# Nanobody substitutions against a DUF2833 domain-containing protein

This site posed a problem of fit: a binder had to cover an exposed, largely hydrophobic loop and a neighbouring surface of helices and strands, where nonpolar side chains lay among polar and charged ones. The target was a DUF2833 domain-containing protein from the Klebsiella/Raoultella group, and the binder was a nanobody. Every structure, and every gain, loss or lack of change, was computed rather than measured.

Target sequence: MRKVEIVPVTEEHIAAMLPHVRQADRDEFMAAAGMQPAEVIVRAMKSASVSAAGLINGHVVTIFGISPASIITGRGIPWLLSTDLMEQQPVTFLRHCRPVLRDMSRGYRFLENYVDARNHAAKAWLHWLGFRLEDPAPYGLMGLPFHRFTMENKNV

Starting nanobody: QVQLVESGGGSVQPGGSLRLSCVVSGYTDDIYLMGWFRQVPGKGLEWVSGILSDGPKTYYADSVKGRFTISQDNAKNTVYLQMNSLKPEDTAMYYCAAFQFSASSFSLEAYWGKGTQVTVSS

Residues were numbered sequentially along each chain, with no antibody numbering scheme. In the starting model, the nanobody's framework and all three of its binding loops (CDRs) gathered around target residues Pro138 to Gly143. CDR1 also reached target Ala33 and Met35, while CDR3 extended to Arg43, Ile77 and Trp79. Each trial made one substitution in the template, meaning the best design up to that point.

## 1. Ser105→Thr

Ser105→Thr in CDR3 rendered the nanobody neither more nor less potent in predicted binding. Serine had only grazed target Arg43, whereas threonine rested against target Ile77, and binder Ser107 gained a hydrogen bond to target Asn113. These added contacts brought no evident benefit, and serine was kept.

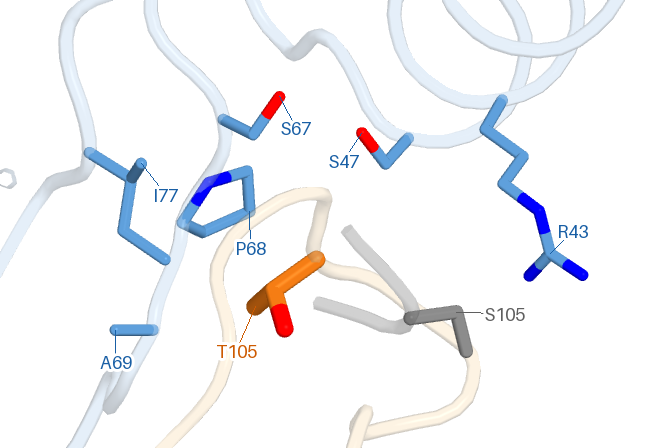
Ser105→Thr, with the old side chain in gray, the new one in orange and target residues, including Arg43 and Ile77, in blue. Dashes in these pictures mark polar contacts in a single prediction; the description keeps to bonds found in a majority of the models.

## 2. Gly50→Tyr

With Gly50→Tyr in CDR2, the target was predicted to be engaged worse than by the template. Glycine had made marginal contact with target Leu141, and the variant could not be placed reliably on the target. The large ring may have crowded the target loop. Glycine stayed.

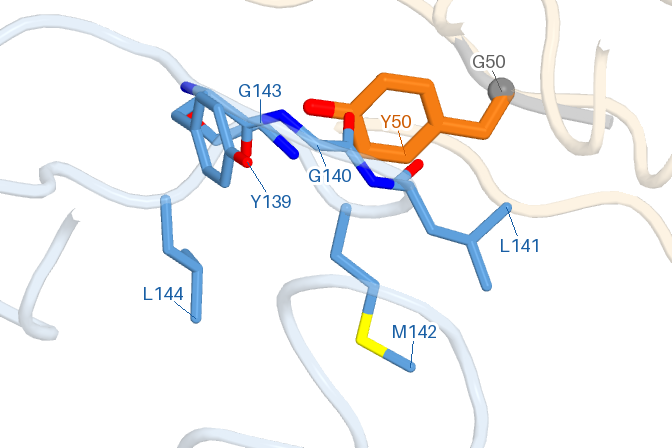
Gly50→Tyr laid onto the template's pose, beside target residues Tyr139 to Leu144.

## 3. Gly50→Val

What Gly50→Val did was reduce predicted binding. No dependable complex emerged to show what replaced glycine's light touch on target Leu141. Valine is much smaller than tyrosine, so even modest bulk, when purely nonpolar, seemed a poor match here. The substitution was dropped.

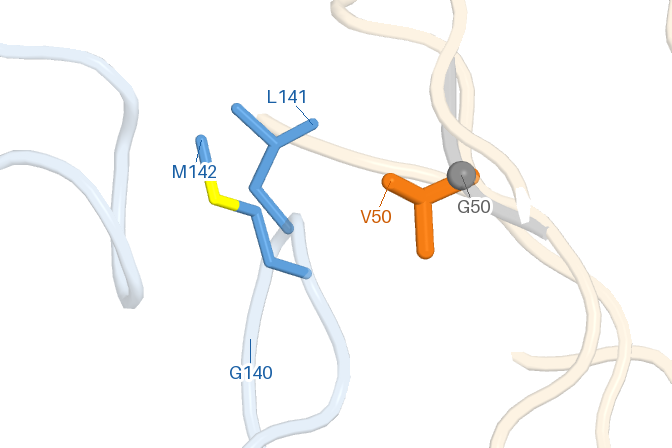
Gly50→Val superimposed on the template's pose, near target Gly140, Leu141 and Met142.

## 4. Phe99→Arg

Compared with the template, Phe99→Arg in CDR3 produced looser predicted binding. Phenylalanine had lain against target Tyr139 and Gly140, while the arginine variant's position was uncertain. Exchanging a flat hydrophobic ring for a flexible cation probably sacrificed that packing and introduced a charge that was costly to bury. Phenylalanine was retained.

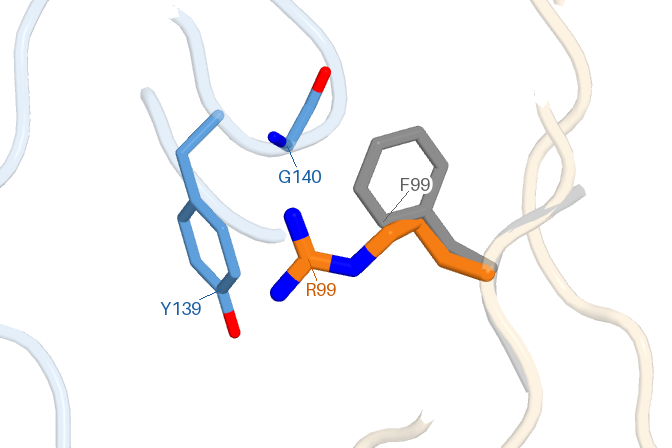
Phe99→Arg laid onto the template's pose, with target Tyr139 and Gly140.

## 5. Gly50→Leu

Gly50→Leu made the nanobody a less potent binder in the prediction. Leucine might have seemed a natural partner for target Leu141, which glycine scarcely reached, but the variant had no well-defined binding arrangement. As with valine, hydrophobicity alone appeared not to pay for the added volume, and the template stood.

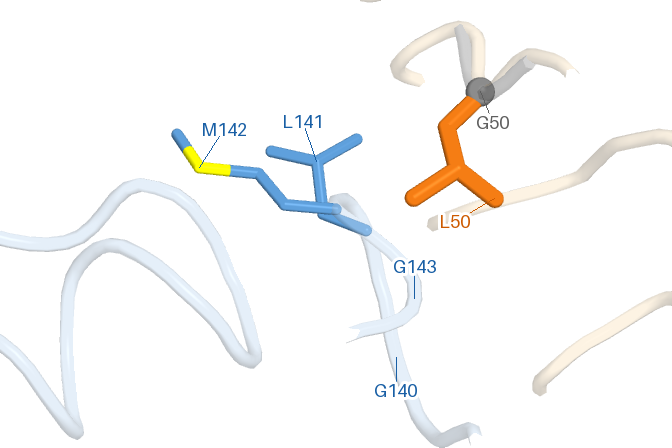
Gly50→Leu overlaid on the template's pose, alongside target residues Gly140 to Gly143.

## 6. Ser107→Thr

With Ser107→Thr in CDR3, the modelled nanobody engaged the target about as well as the template did. Threonine preserved serine's contact with target Ile77 and added a hydrogen bond to target Asn113, while binder Leu45 lost contact with target Pro138. A new hydrogen bond often merely replaces one to water, which may explain the even result. The substitution was not adopted.

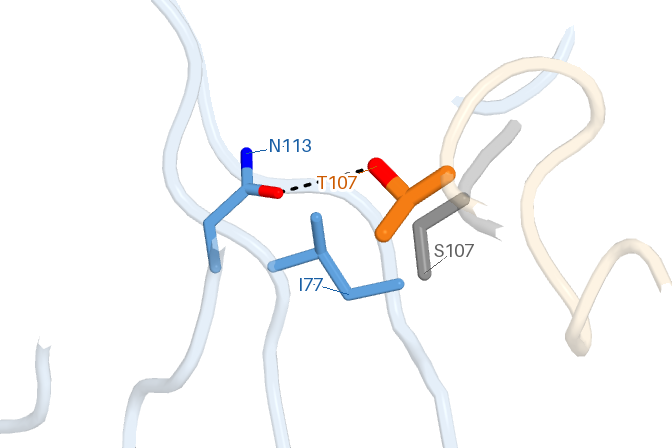
Ser107→Thr with target Ile77 and Asn113.

## 7. Gly50→Asp

The effect of Gly50→Asp was to weaken predicted binding. Where glycine had brushed target Leu141, aspartate could not be assigned trustworthy contacts. A carboxylate is expensive to strip of water, and this nonpolar stretch of the target probably offered little compensation. The template was unchanged.

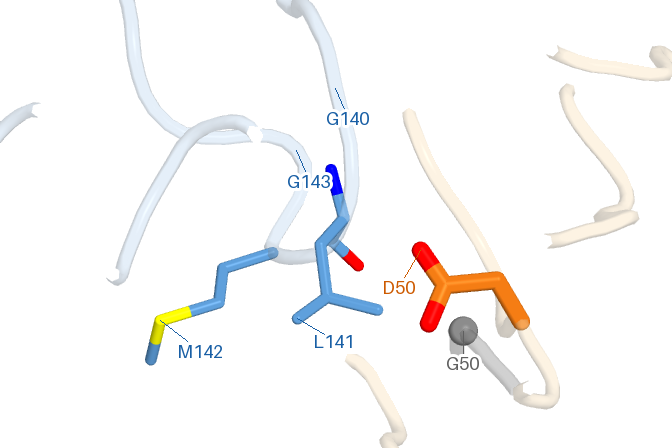
Gly50→Asp beside target Gly140, Leu141, Met142 and Gly143.

## 8. Leu108→Val

Leu108→Val in CDR3 gave looser computed binding than the template. Leucine's backbone had formed a hydrogen bond to target Tyr139, and the variant yielded no reliable complex. Valine has the same backbone groups, so that contact alone did not explain the loss, although branching close to the main chain might have disturbed the loop's shape. Leucine remained.

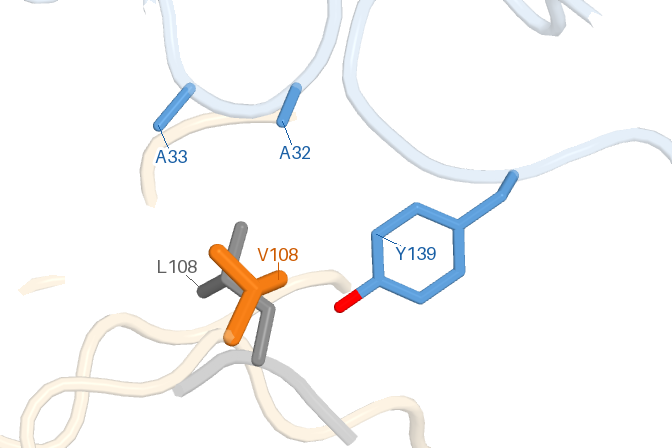
Leu108→Val with target Ala32, Ala33 and Tyr139.

## 9. Leu33→Gly

Leu33→Gly in CDR1 left the nanobody less potent in predicted binding. Leucine had sat against target Gly140 and Leu141, and without it the binding geometry was unresolved. Glycine presumably removed that hydrophobic cover and may also have made CDR1 more flexible. Leucine was kept.

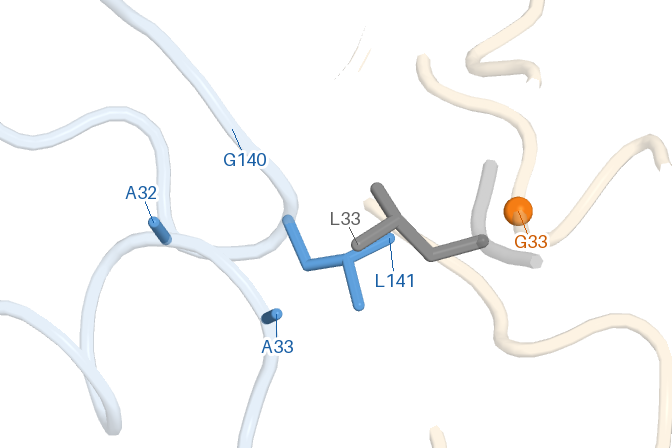
Binder Leu33→Gly with target Ala32, Ala33, Gly140 and Leu141.

## 10. Ala103→Thr

With Ala103→Thr in CDR3, predicted engagement of the target roughly matched the template's. Both residues only skimmed target Pro68 and Ala69, suggesting a peripheral position. Binder Leu45 again lost contact with target Pro138 at no apparent cost. Alanine stayed.

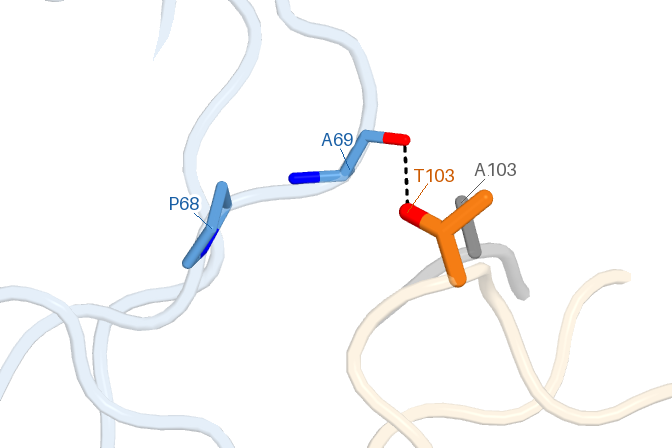
Ala103→Thr near target Pro68 and Ala69.

## 11. Phe106→Tyr

Phe106→Tyr in CDR3 essentially left predicted binding as it was. Phenylalanine had contacted target Val40, Arg43, Ala44 and Trp79; tyrosine exchanged Val40 for Ile77 and kept the rest. The added hydroxyl seemed to shift the packing without improving it, so the template kept phenylalanine.

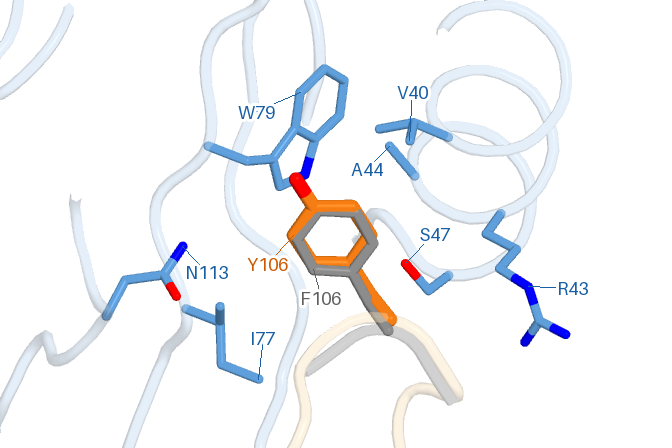
Phe106→Tyr among target residues including Val40, Arg43, Ala44, Ile77 and Trp79.

## 12. Ser107→Met

Set against the template, Ser107→Met produced tighter predicted binding. Serine had leaned only on target Ile77, whereas methionine also reached along the target strand bearing Glu112, Asn113 and Tyr114. Its long, flexible, uncharged side chain probably covered surface beyond the reach of serine or threonine. The gain came despite a potentially repulsive approach of binder Glu109 to target Glu112. Met107 entered the template.

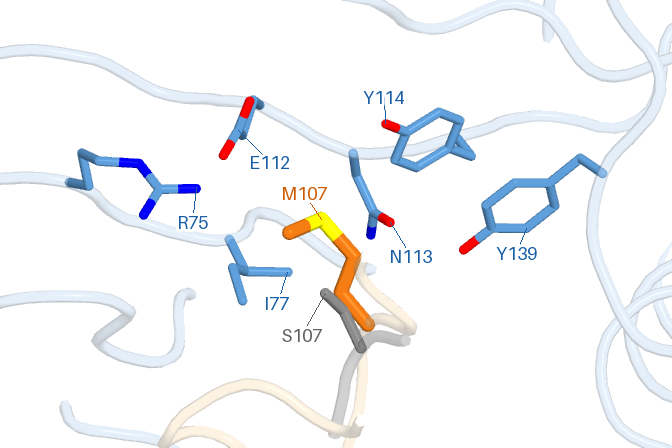
Ser107→Met with target residues including Ile77, Glu112, Asn113 and Tyr114.

## 13. Met107→Lys

Met107→Lys rendered the nanobody less potent in predicted binding than the new template. Lysine kept the contact with target Ile77 and formed a salt bridge with target Glu112, but it lost methionine's packing along the strand and lay near the positive target Arg75. Binder Glu109 also lost both its salt bridge to Arg75 and its unfavourable proximity to Glu112. The lost interactions and new repulsion apparently outweighed the electrostatic gains, and methionine was retained.

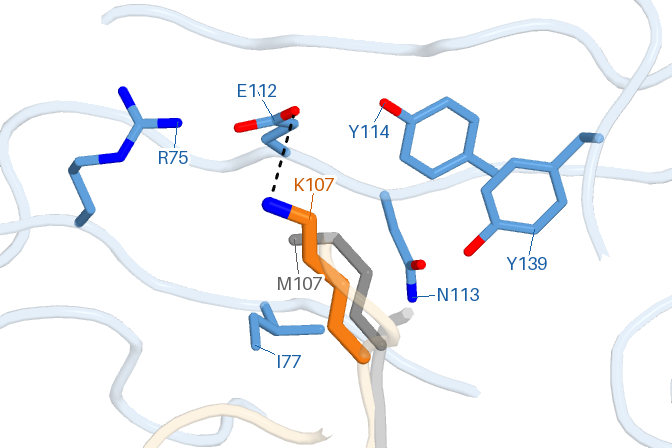
Met107→Lys with target residues including Arg75, Ile77 and Glu112.

## 14. Gly50→Thr

With Gly50→Thr in place, the target was predicted to be engaged better than by the template. Glycine had hardly touched target Leu141, but threonine nestled against it and hydrogen-bonded to its backbone. Valine, of similar shape but with no hydroxyl, had fared worse, suggesting that a compact side chain paid off here when it also supplied a neutral hydrogen-bonding group. That comparison was imperfect, because the earlier substitutions at this position were made without Met107. Thr50 was carried forward.

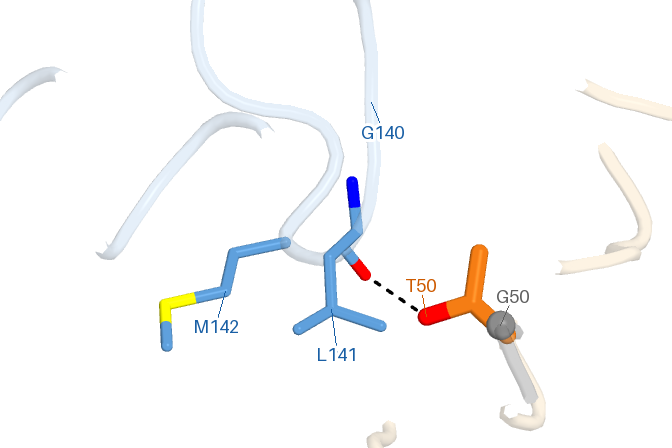
Gly50→Thr beside target Gly140, Leu141 and Met142.

## 15. Phe106→Leu

Relative to the template, Phe106→Leu produced tighter computed binding. In this template, phenylalanine had contacted target Arg43, Ala44 and Trp79. Leucine kept those partners and added Ile77, while the backbone of binder Ser105 gained a hydrogen bond to target Arg43. Tyrosine had also reached Ile77, without benefit, so a likelier explanation was that the smaller aliphatic side chain let CDR3 settle more favourably. Leu106 was adopted.

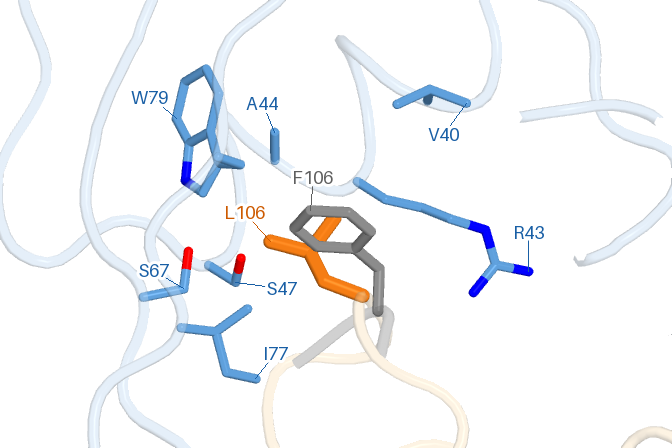
Phe106→Leu among target residues including Arg43, Ala44, Ile77 and Trp79.

## The resulting design

The best design combined Gly50→Thr, Phe106→Leu and Ser107→Met. It was predicted to bind far better than the starting nanobody, although confidence in its modelled interface was only moderate.

Final nanobody: QVQLVESGGGSVQPGGSLRLSCVVSGYTDDIYLMGWFRQVPGKGLEWVSTILSDGPKTYYADSVKGRFTISQDNAKNTVYLQMNSLKPEDTAMYYCAAFQFSASSLMLEAYWGKGTQVTVSS

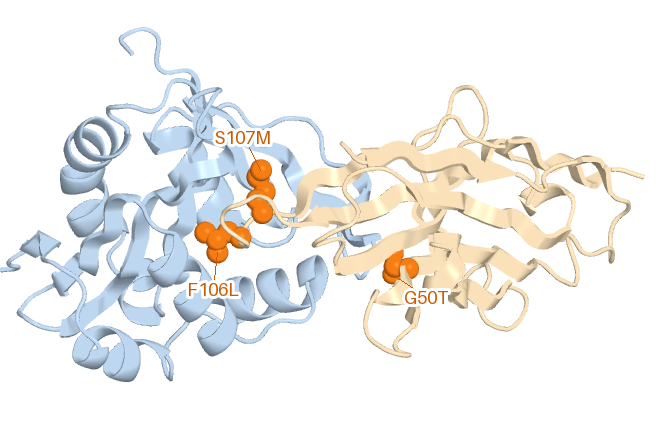
The whole final complex, with the target in pale blue, the nanobody in pale orange and its substituted side chains Thr50, Leu106 and Met107 as orange spheres.

## What the predictions favoured

Around target Tyr139 to Leu141, the predictions favoured keeping binder Leu33 and Phe99 for hydrophobic packing, and Leu108 with its backbone hydrogen bond, though each was tested against only one alternative. Binder position 50 did best with threonine, which was small, neutral and able to hydrogen-bond to the target backbone. Binder Tyr32, Phe37, Trp47, Leu52, Tyr59 and Phe101 supplied further packing but were never varied.

On the helices and strands, the predictions favoured aliphatic leucine over an aromatic ring at binder position 106, and long, uncharged methionine at 107. Threonine at 103, 105 or 107 made little difference. The choices to avoid in the binder were aromatic, purely aliphatic or acidic side chains at 50, glycine at 33, valine at 108, and positive charge at 99 or 107, even where it offered a salt bridge.